# Designing a minibinder against Ohr

The target is the bacterial protein Ohr.

Target sequence: METQTSKGLYVAEVTTVGGRNGHAQSSDDLLNVHLAFPKEIGGNGGATNPEQLFAAGFSACFGQSLSFVASQRKLPVDVKNVSVTAQVHLLQIEGGYGLAADLFIRVPGVNRDVAEELVEATKTVCAYSNSTRGNVRTTYQIVED

Starting binder: GFGKIDDAEEKVADKIDDPDDKFTFKMMFFNYIQNEAYNNVPSDVDTLEDIYSAFDDDSDEEVEAMAEEQLEKLEAILAAQ

Predicted starting complex, target first:
């Protein structure tokens, strides 16, 4: 069995004060947002939440990874119009809370069979897909217009 | 699929022994050419072919130099670890 190693490429640092009703700020001030519980679970709303931040990260990472895989395979993907919608679920589980994700991917410029192959290949490139495998139930669906 | 970008990528990637470093270089170079294409001709760039064609007026040597810069950045990142 091969031993997997890693090399660090980038470190983001974000400090959150006040938790889900607080404020998150990155060390370079590029992320600077208030947080609130969503109204759907009894909060005040009007700000972002950890589920939205996870969804934004996952969808951005997956979309760019897919575009990169498409470039390496020289496929005629309309990369400007690739879109990933990530639905992130906050779940009650035994002893705590968990997450699940459903990704809906549009891959314009190629047929469904090619898009499916791209999505499958992208799962090993995307940092979120790699990091969540085996712990966050994740589904991937191709959405056609 | 042309020609110029692919040739530069392969020529520079061939200098990289570690397959994971080679993969990361290709990702960095793709991210770079995509960004350059959007910044220089943002309204006309939709497809991968459009991105590659944004460099039609650059010489082979200029594109290779762009790829070399991405390799130098990767080497600096890895050395800082």

Every structure and binding effect described here is predicted by computation, not measured.

## Contacts along the target's loops and helix

What does Asp18→Ile/Pro42→Tyr do to the starting binder? Asp18 forms a salt bridge with the target's Lys7, while Pro42 has no lasting contact. The calculation strongly disfavors the pair and finds no reliable pose. Losing the charge pairing may matter, but so may replacing a loop proline.

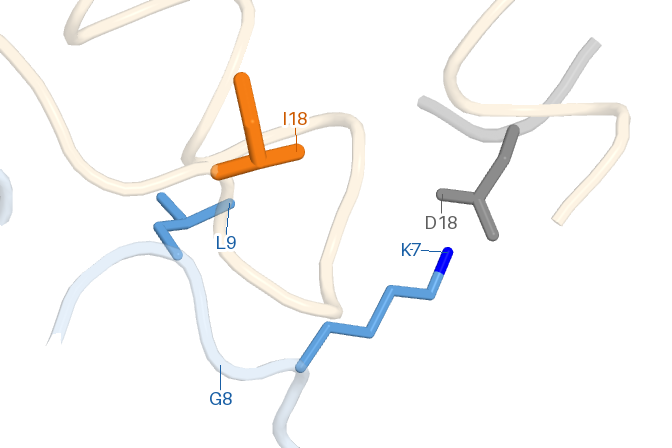
Asp18→Ile, overlaid on the earlier pose near target Lys7, Gly8 and Leu9, with the old side chain gray, the new orange and the target blue. These views use one predicted model apiece and draw its polar contacts as dashes; only those that persist from model to model count as bonds in the text.

How about Asn31→Thr/Thr47→Val? Asn31 hydrogen-bonds to the target's Gln64, and Thr47 rests against its Asp78. This is a much poorer predicted binder, with no dependable placement. Threonine may be too short to reach Gln64, and valine offers an acidic neighbor nothing polar.

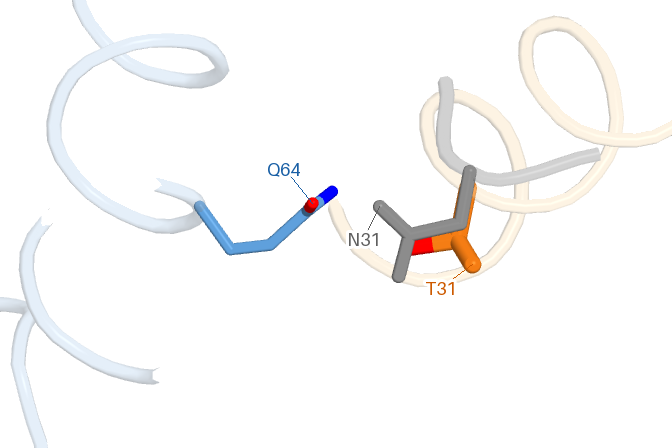
Asn31→Thr beside target Gln64.

What follows from Leu48→Tyr/Gln81→Asn? Leu48, in the binder's third helix, nestles against target Ala70, Ser71 and Val79 and makes a backbone hydrogen bond with Val77; Gln81 touches target Gly8. Weaker binding is expected. Asn81 keeps its contact, but Tyr48 shifts to Ser71, Lys74 and Leu75 and loses the backbone bond, suggesting that the ring fits leucine's niche badly.

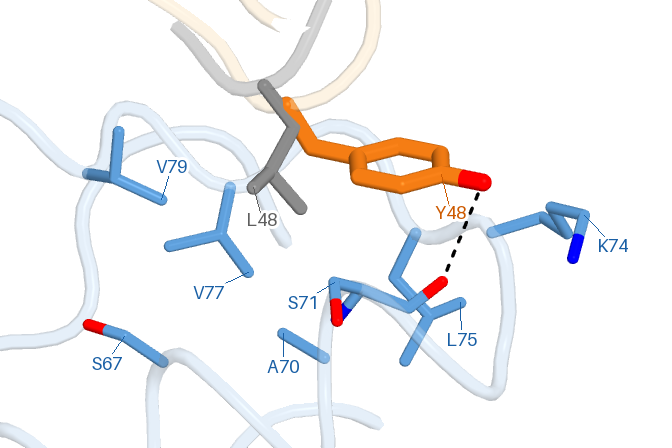
Leu48→Tyr among target Ala70, Ser71, Lys74, Leu75, Val77 and Val79.

And with a different partner, in Phe30→His/Leu48→Tyr? Phe30, in the second helix, lies across target Ser67, Phe68 and Ser71. The variant is disfavored by the calculation. His30 hydrogen-bonds to both serines, but Tyr48 has no stable contact, and binder Asp46 loses its backbone bond to target Lys80. Tyr48, common to both rounds, is the likelier liability.

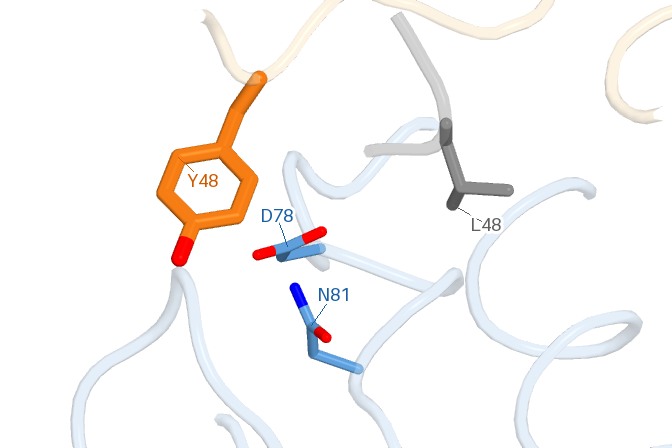
Leu48→Tyr near target Asp78 and Asn81, with the old binder overlaid on the new pose.

Where does Phe23→Leu/Tyr38→Asn lead? Phe23 touches target Phe68 and Val125, while Tyr38 only grazes Val79 and Lys80. The result is expected to be a far weaker binder, and no trustworthy pose emerges. Either lost ring could be responsible, so the starting design remains the current lead.

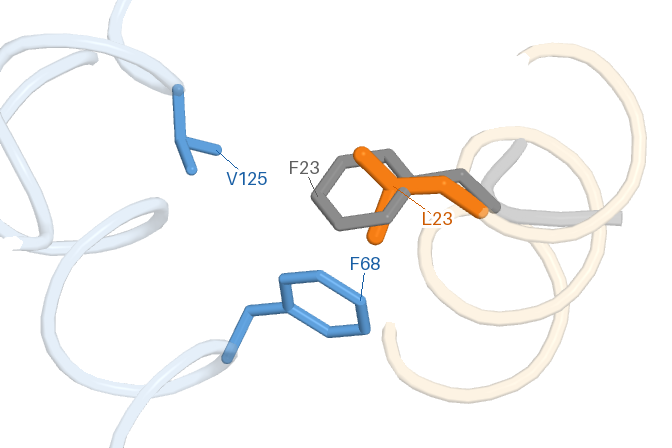
Phe23→Leu beside target Phe68 and Val125.

## The binder loop beside Asp78

What happens with Glu9→Gln/Asp46→Thr? Glu9 hydrogen-bonds to the target's Gln72. Asp46 pairs its backbone with target Val79 and Lys80, bringing its charge close to Asp78. The calculation favors this variant, which becomes the current lead. Those hydrogen bonds all survive, and Thr46 and binder Tyr38 now lean on Lys80. Relief of repulsion between the aspartates is a plausible cause, though Gln9 may contribute.

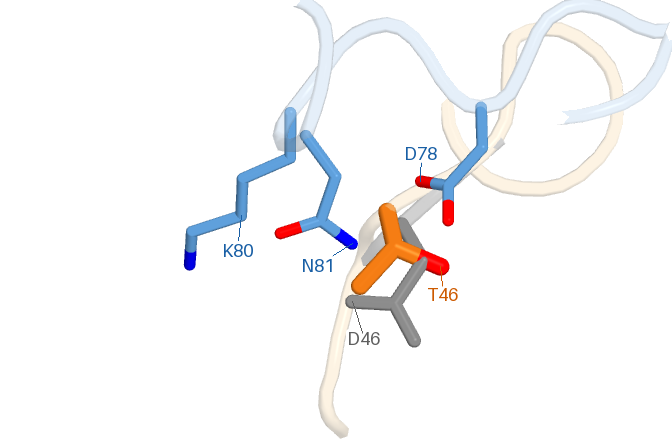
Asp46→Thr near target Asp78, Lys80 and Asn81.

How does Phe23→Val/Thr46→His compare, replacing the ring against target Phe68 and Val125 and the threonine against Lys80? Predicted binding is about the same, and the current lead stays. Val23 reaches only Phe68. His46 keeps the backbone pairing and hydrogen-bonds to target Asn81, while packing on Lys80 disappears. Gains and losses may cancel.

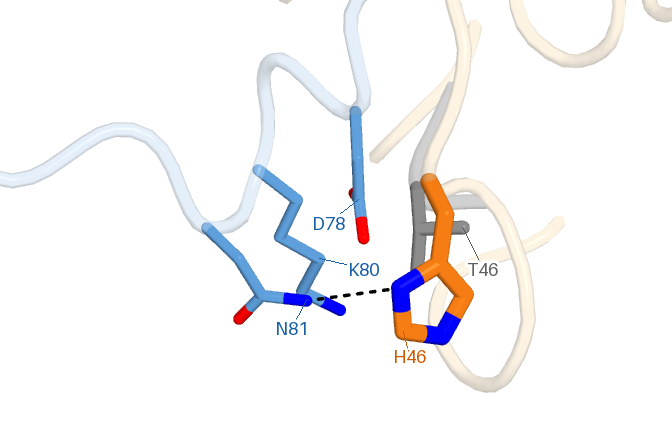
Thr46→His near target Asp78, Lys80 and Asn81.

## The target surface from Gln64 to Lys80

What comes of Asp6→Ala/Phe30→Tyr? Asp6, in the first helix, forms a salt bridge with target Lys74; Phe30 covers Ser67, Phe68 and Ser71. The calculation has no real preference, so neither substitution is kept. Ala6 hardly reaches Lys74, while Tyr30 retains the packing and hydrogen-bonds to Ser67, perhaps offsetting the lost bridge.

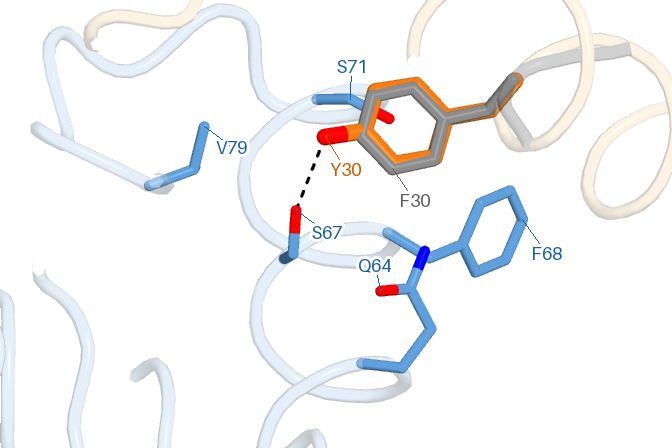
Phe30→Tyr against target Ser67, Phe68 and Ser71.

Does Gln34→Tyr/Leu48→Thr change matters? Gln34 hydrogen-bonds to the target's Gln64, and Leu48 occupies the niche by Ala70, Ser71 and Val79. Expected binding is essentially unchanged, as is the current lead. Tyr34 trades its hydrogen bond for packing on Gln64 and Val79. Thr48 loses Val79 but keeps the Val77 backbone bond and adds one to the backbone of target Leu75. A compact residue seems tolerable here.

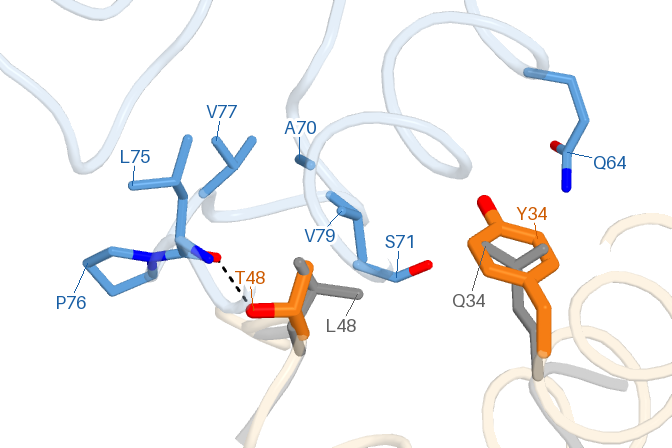
Gln34→Tyr/Leu48→Thr near target Gln64, Ala70, Ser71, Leu75, Val77 and Val79.

What of Asn31→Phe/Val45→Leu? Asn31 hydrogen-bonds to target Gln64, while Val45 just brushes Lys80. The pair gives a poorer predicted binder. Leu45 remains peripheral, and Phe31 merely rests on Gln64, so the missing hydrogen bond is the likelier cost.

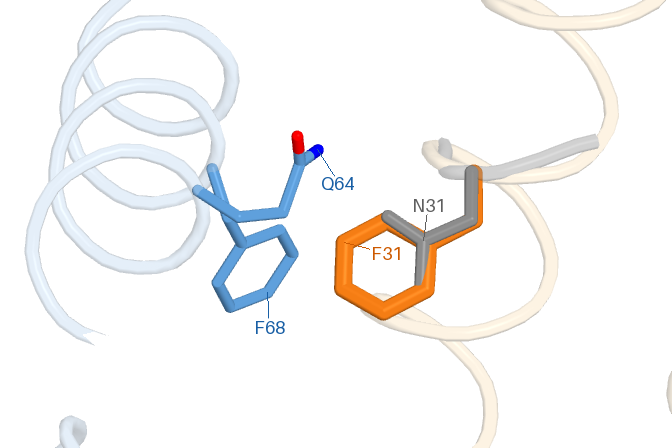
Asn31→Phe near target Gln64 and Phe68.

How does Gln9→Leu/Met27→Phe fare? Gln9 hydrogen-bonds to target Gln72, and Met27 lies against Phe68. This variant is expected to bind more weakly. Phe27 spreads across target Gln64, Phe68 and Val125, but Leu9 finds no steady partner, and binder Asp6 stops packing on Lys74. Broader contact apparently cannot repay those losses, or the ring itself fits poorly.

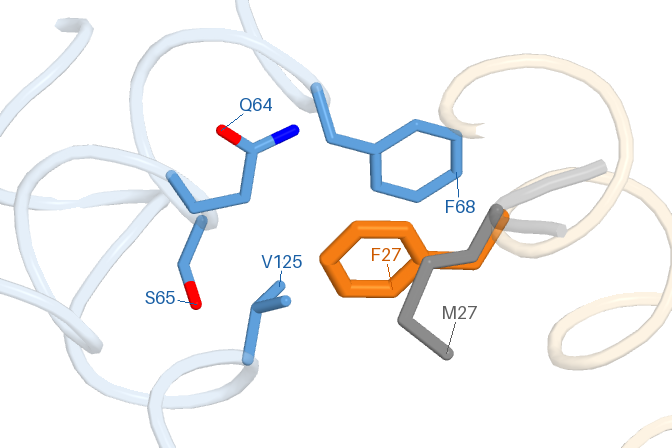
Met27→Phe among target Gln64, Ser65, Phe68 and Val125.

Now consider Asp6→Phe/Phe30→Tyr: what happens when the salt bridge to target Lys74 and the ring over Ser67, Phe68 and Ser71 are altered this way? We get a better predicted binder, and it becomes the current lead. Tyr30 again bonds to Ser67, while Phe6 lies against target Gln72 and Lys74. Only position 6 differs from the Ala6/Tyr30 round, so the advantage over that variant belongs to Phe6, probably because it covers the carbon-rich stems of those side chains.

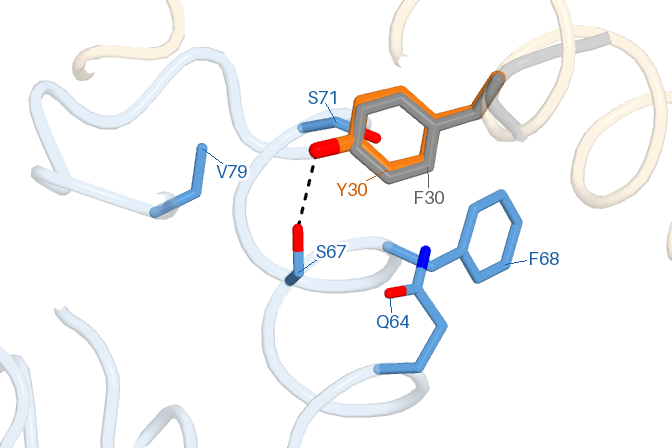
Phe30→Tyr beside target Ser67, Phe68 and Ser71.

What about Phe6→Trp/Tyr30→Phe, which changes the ring on target Gln72 and Lys74 and the residue bonded to Ser67? The calculation disfavors it. Trp6 gains no new partner, and Phe30 keeps its packing without the hydrogen bond. That suggests the hydroxyl is useful, although tryptophan's bulk could also hurt.

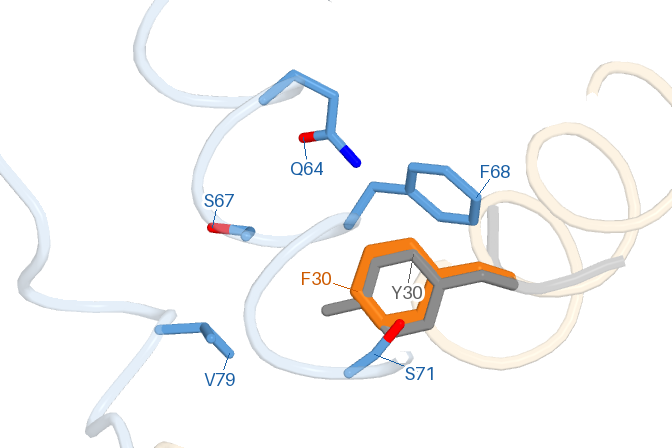
Tyr30→Phe against target Ser67, Phe68 and Ser71.

Where does Lys26→Val/Tyr52→Glu leave us? Lys26 rests on target Phe68, and Tyr52 only skims Ser71. Much weaker binding is expected. Val26 touches Phe68 and Gln72, while Glu52 has no steady contact. Some new contacts form elsewhere, but binder Leu48 loses target Ala70 and its Val77 backbone bond, and Phe6 leaves Gln72. The substitutions may disturb how the binder's helices sit together.

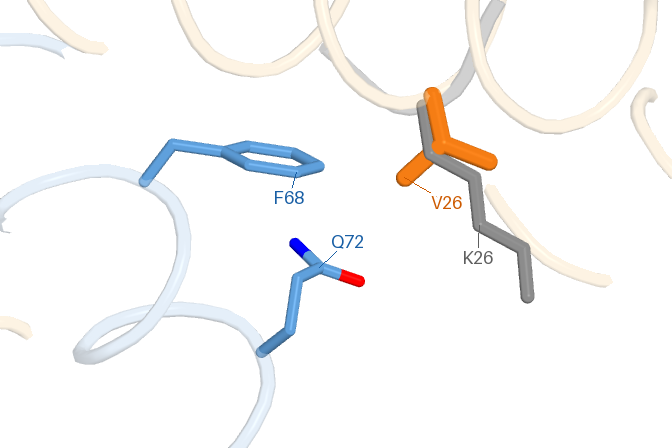
Lys26→Val near target Phe68 and Gln72.

What does Tyr30→Arg/Ile51→Leu bring? Tyr30 covers target Ser67, Phe68 and Ser71, while Ile51 scarcely meets Val79. This is a far poorer predicted binder, without a credible pose. A flexible, charged arginine probably suits this uncharged patch badly, though Leu51 cannot be cleared.

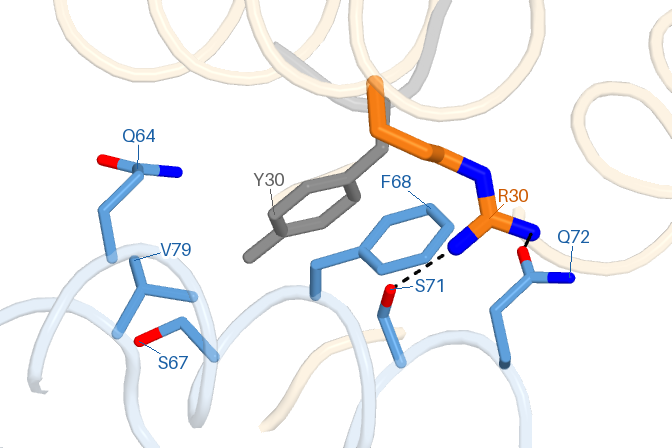
Tyr30→Arg near target Ser67, Phe68 and Ser71.

## The Phe68 patch and the Asp78 loop

How does Phe23→Leu/Thr46→Ser turn out? Phe23 touches target Phe68 and Val125; Thr46 rests on Lys80 and pairs with the target backbone. The calculation favors the variant, making it the current lead. Leu23 keeps only Phe68, but Ser46 retains threonine's contacts and adds hydrogen bonds to target Asp78 and Asn81, the likely source of the gain. Leu23's presence here also casts suspicion on Tyr38→Asn in their earlier round, though the background differs.

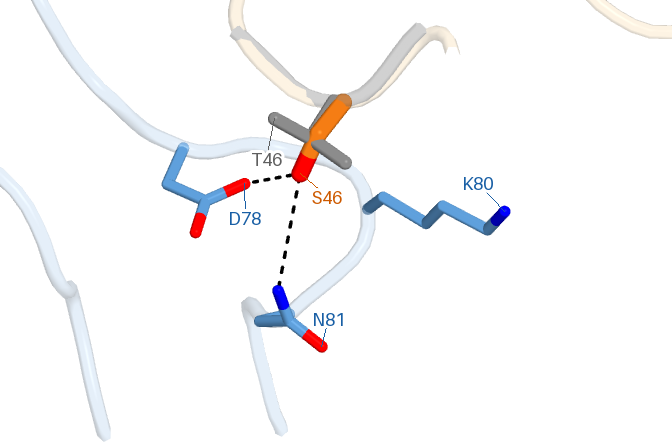
Thr46→Ser near target Asp78, Lys80 and Asn81.

## What Ohr wants from a binder

The best design carries Asp6→Phe/Glu9→Gln/Phe23→Leu/Phe30→Tyr/Asp46→Ser and is expected to bind much more strongly than the start.

Final binder: GFGKIFDAQEKVADKIDDPDDKLTFKMMFYNYIQNEAYNNVPSDVSTLEDIYSAFDDDSDEEVEAMAEEQLEKLEAILAAQ

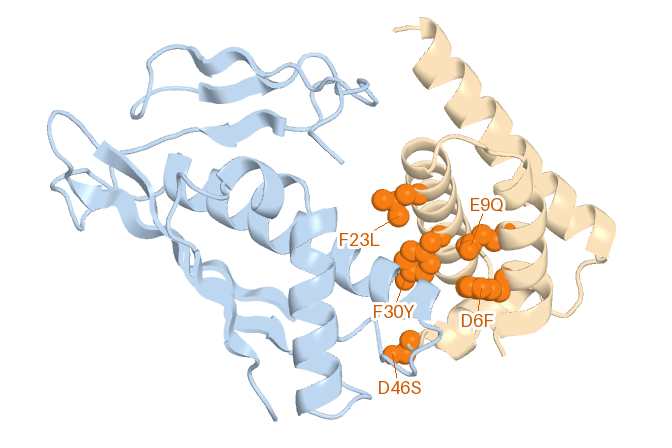
The final complex, with the target pale blue, the binder pale orange and substituted side chains as orange spheres.

Along the target helix, the predictions favor tyrosine at binder position 30, covering Phe68 and bonding to Ser67, and phenylalanine at 6, against Gln72 and Lys74. Polar side chains at 9 and 31 suit the target's Gln72 and Gln64. Position 23 appears to need no ring.

By the target's Val77 to Asn81 loop, they favor preserved backbone pairing, a small neutral hydrogen-bonding residue at binder position 46, and leucine or perhaps threonine at 48. Binder Asp18 and Asp21 keep their salt bridges to target Lys7.

The calculations argue against an acid facing target Asp78, tyrosine at binder position 48 and arginine at 30. They also urge caution with binder Pro42, Tyr38 and Tyr52, which touch the target little but may support the fold. Because substitutions come in pairs, most of these assignments remain inferences.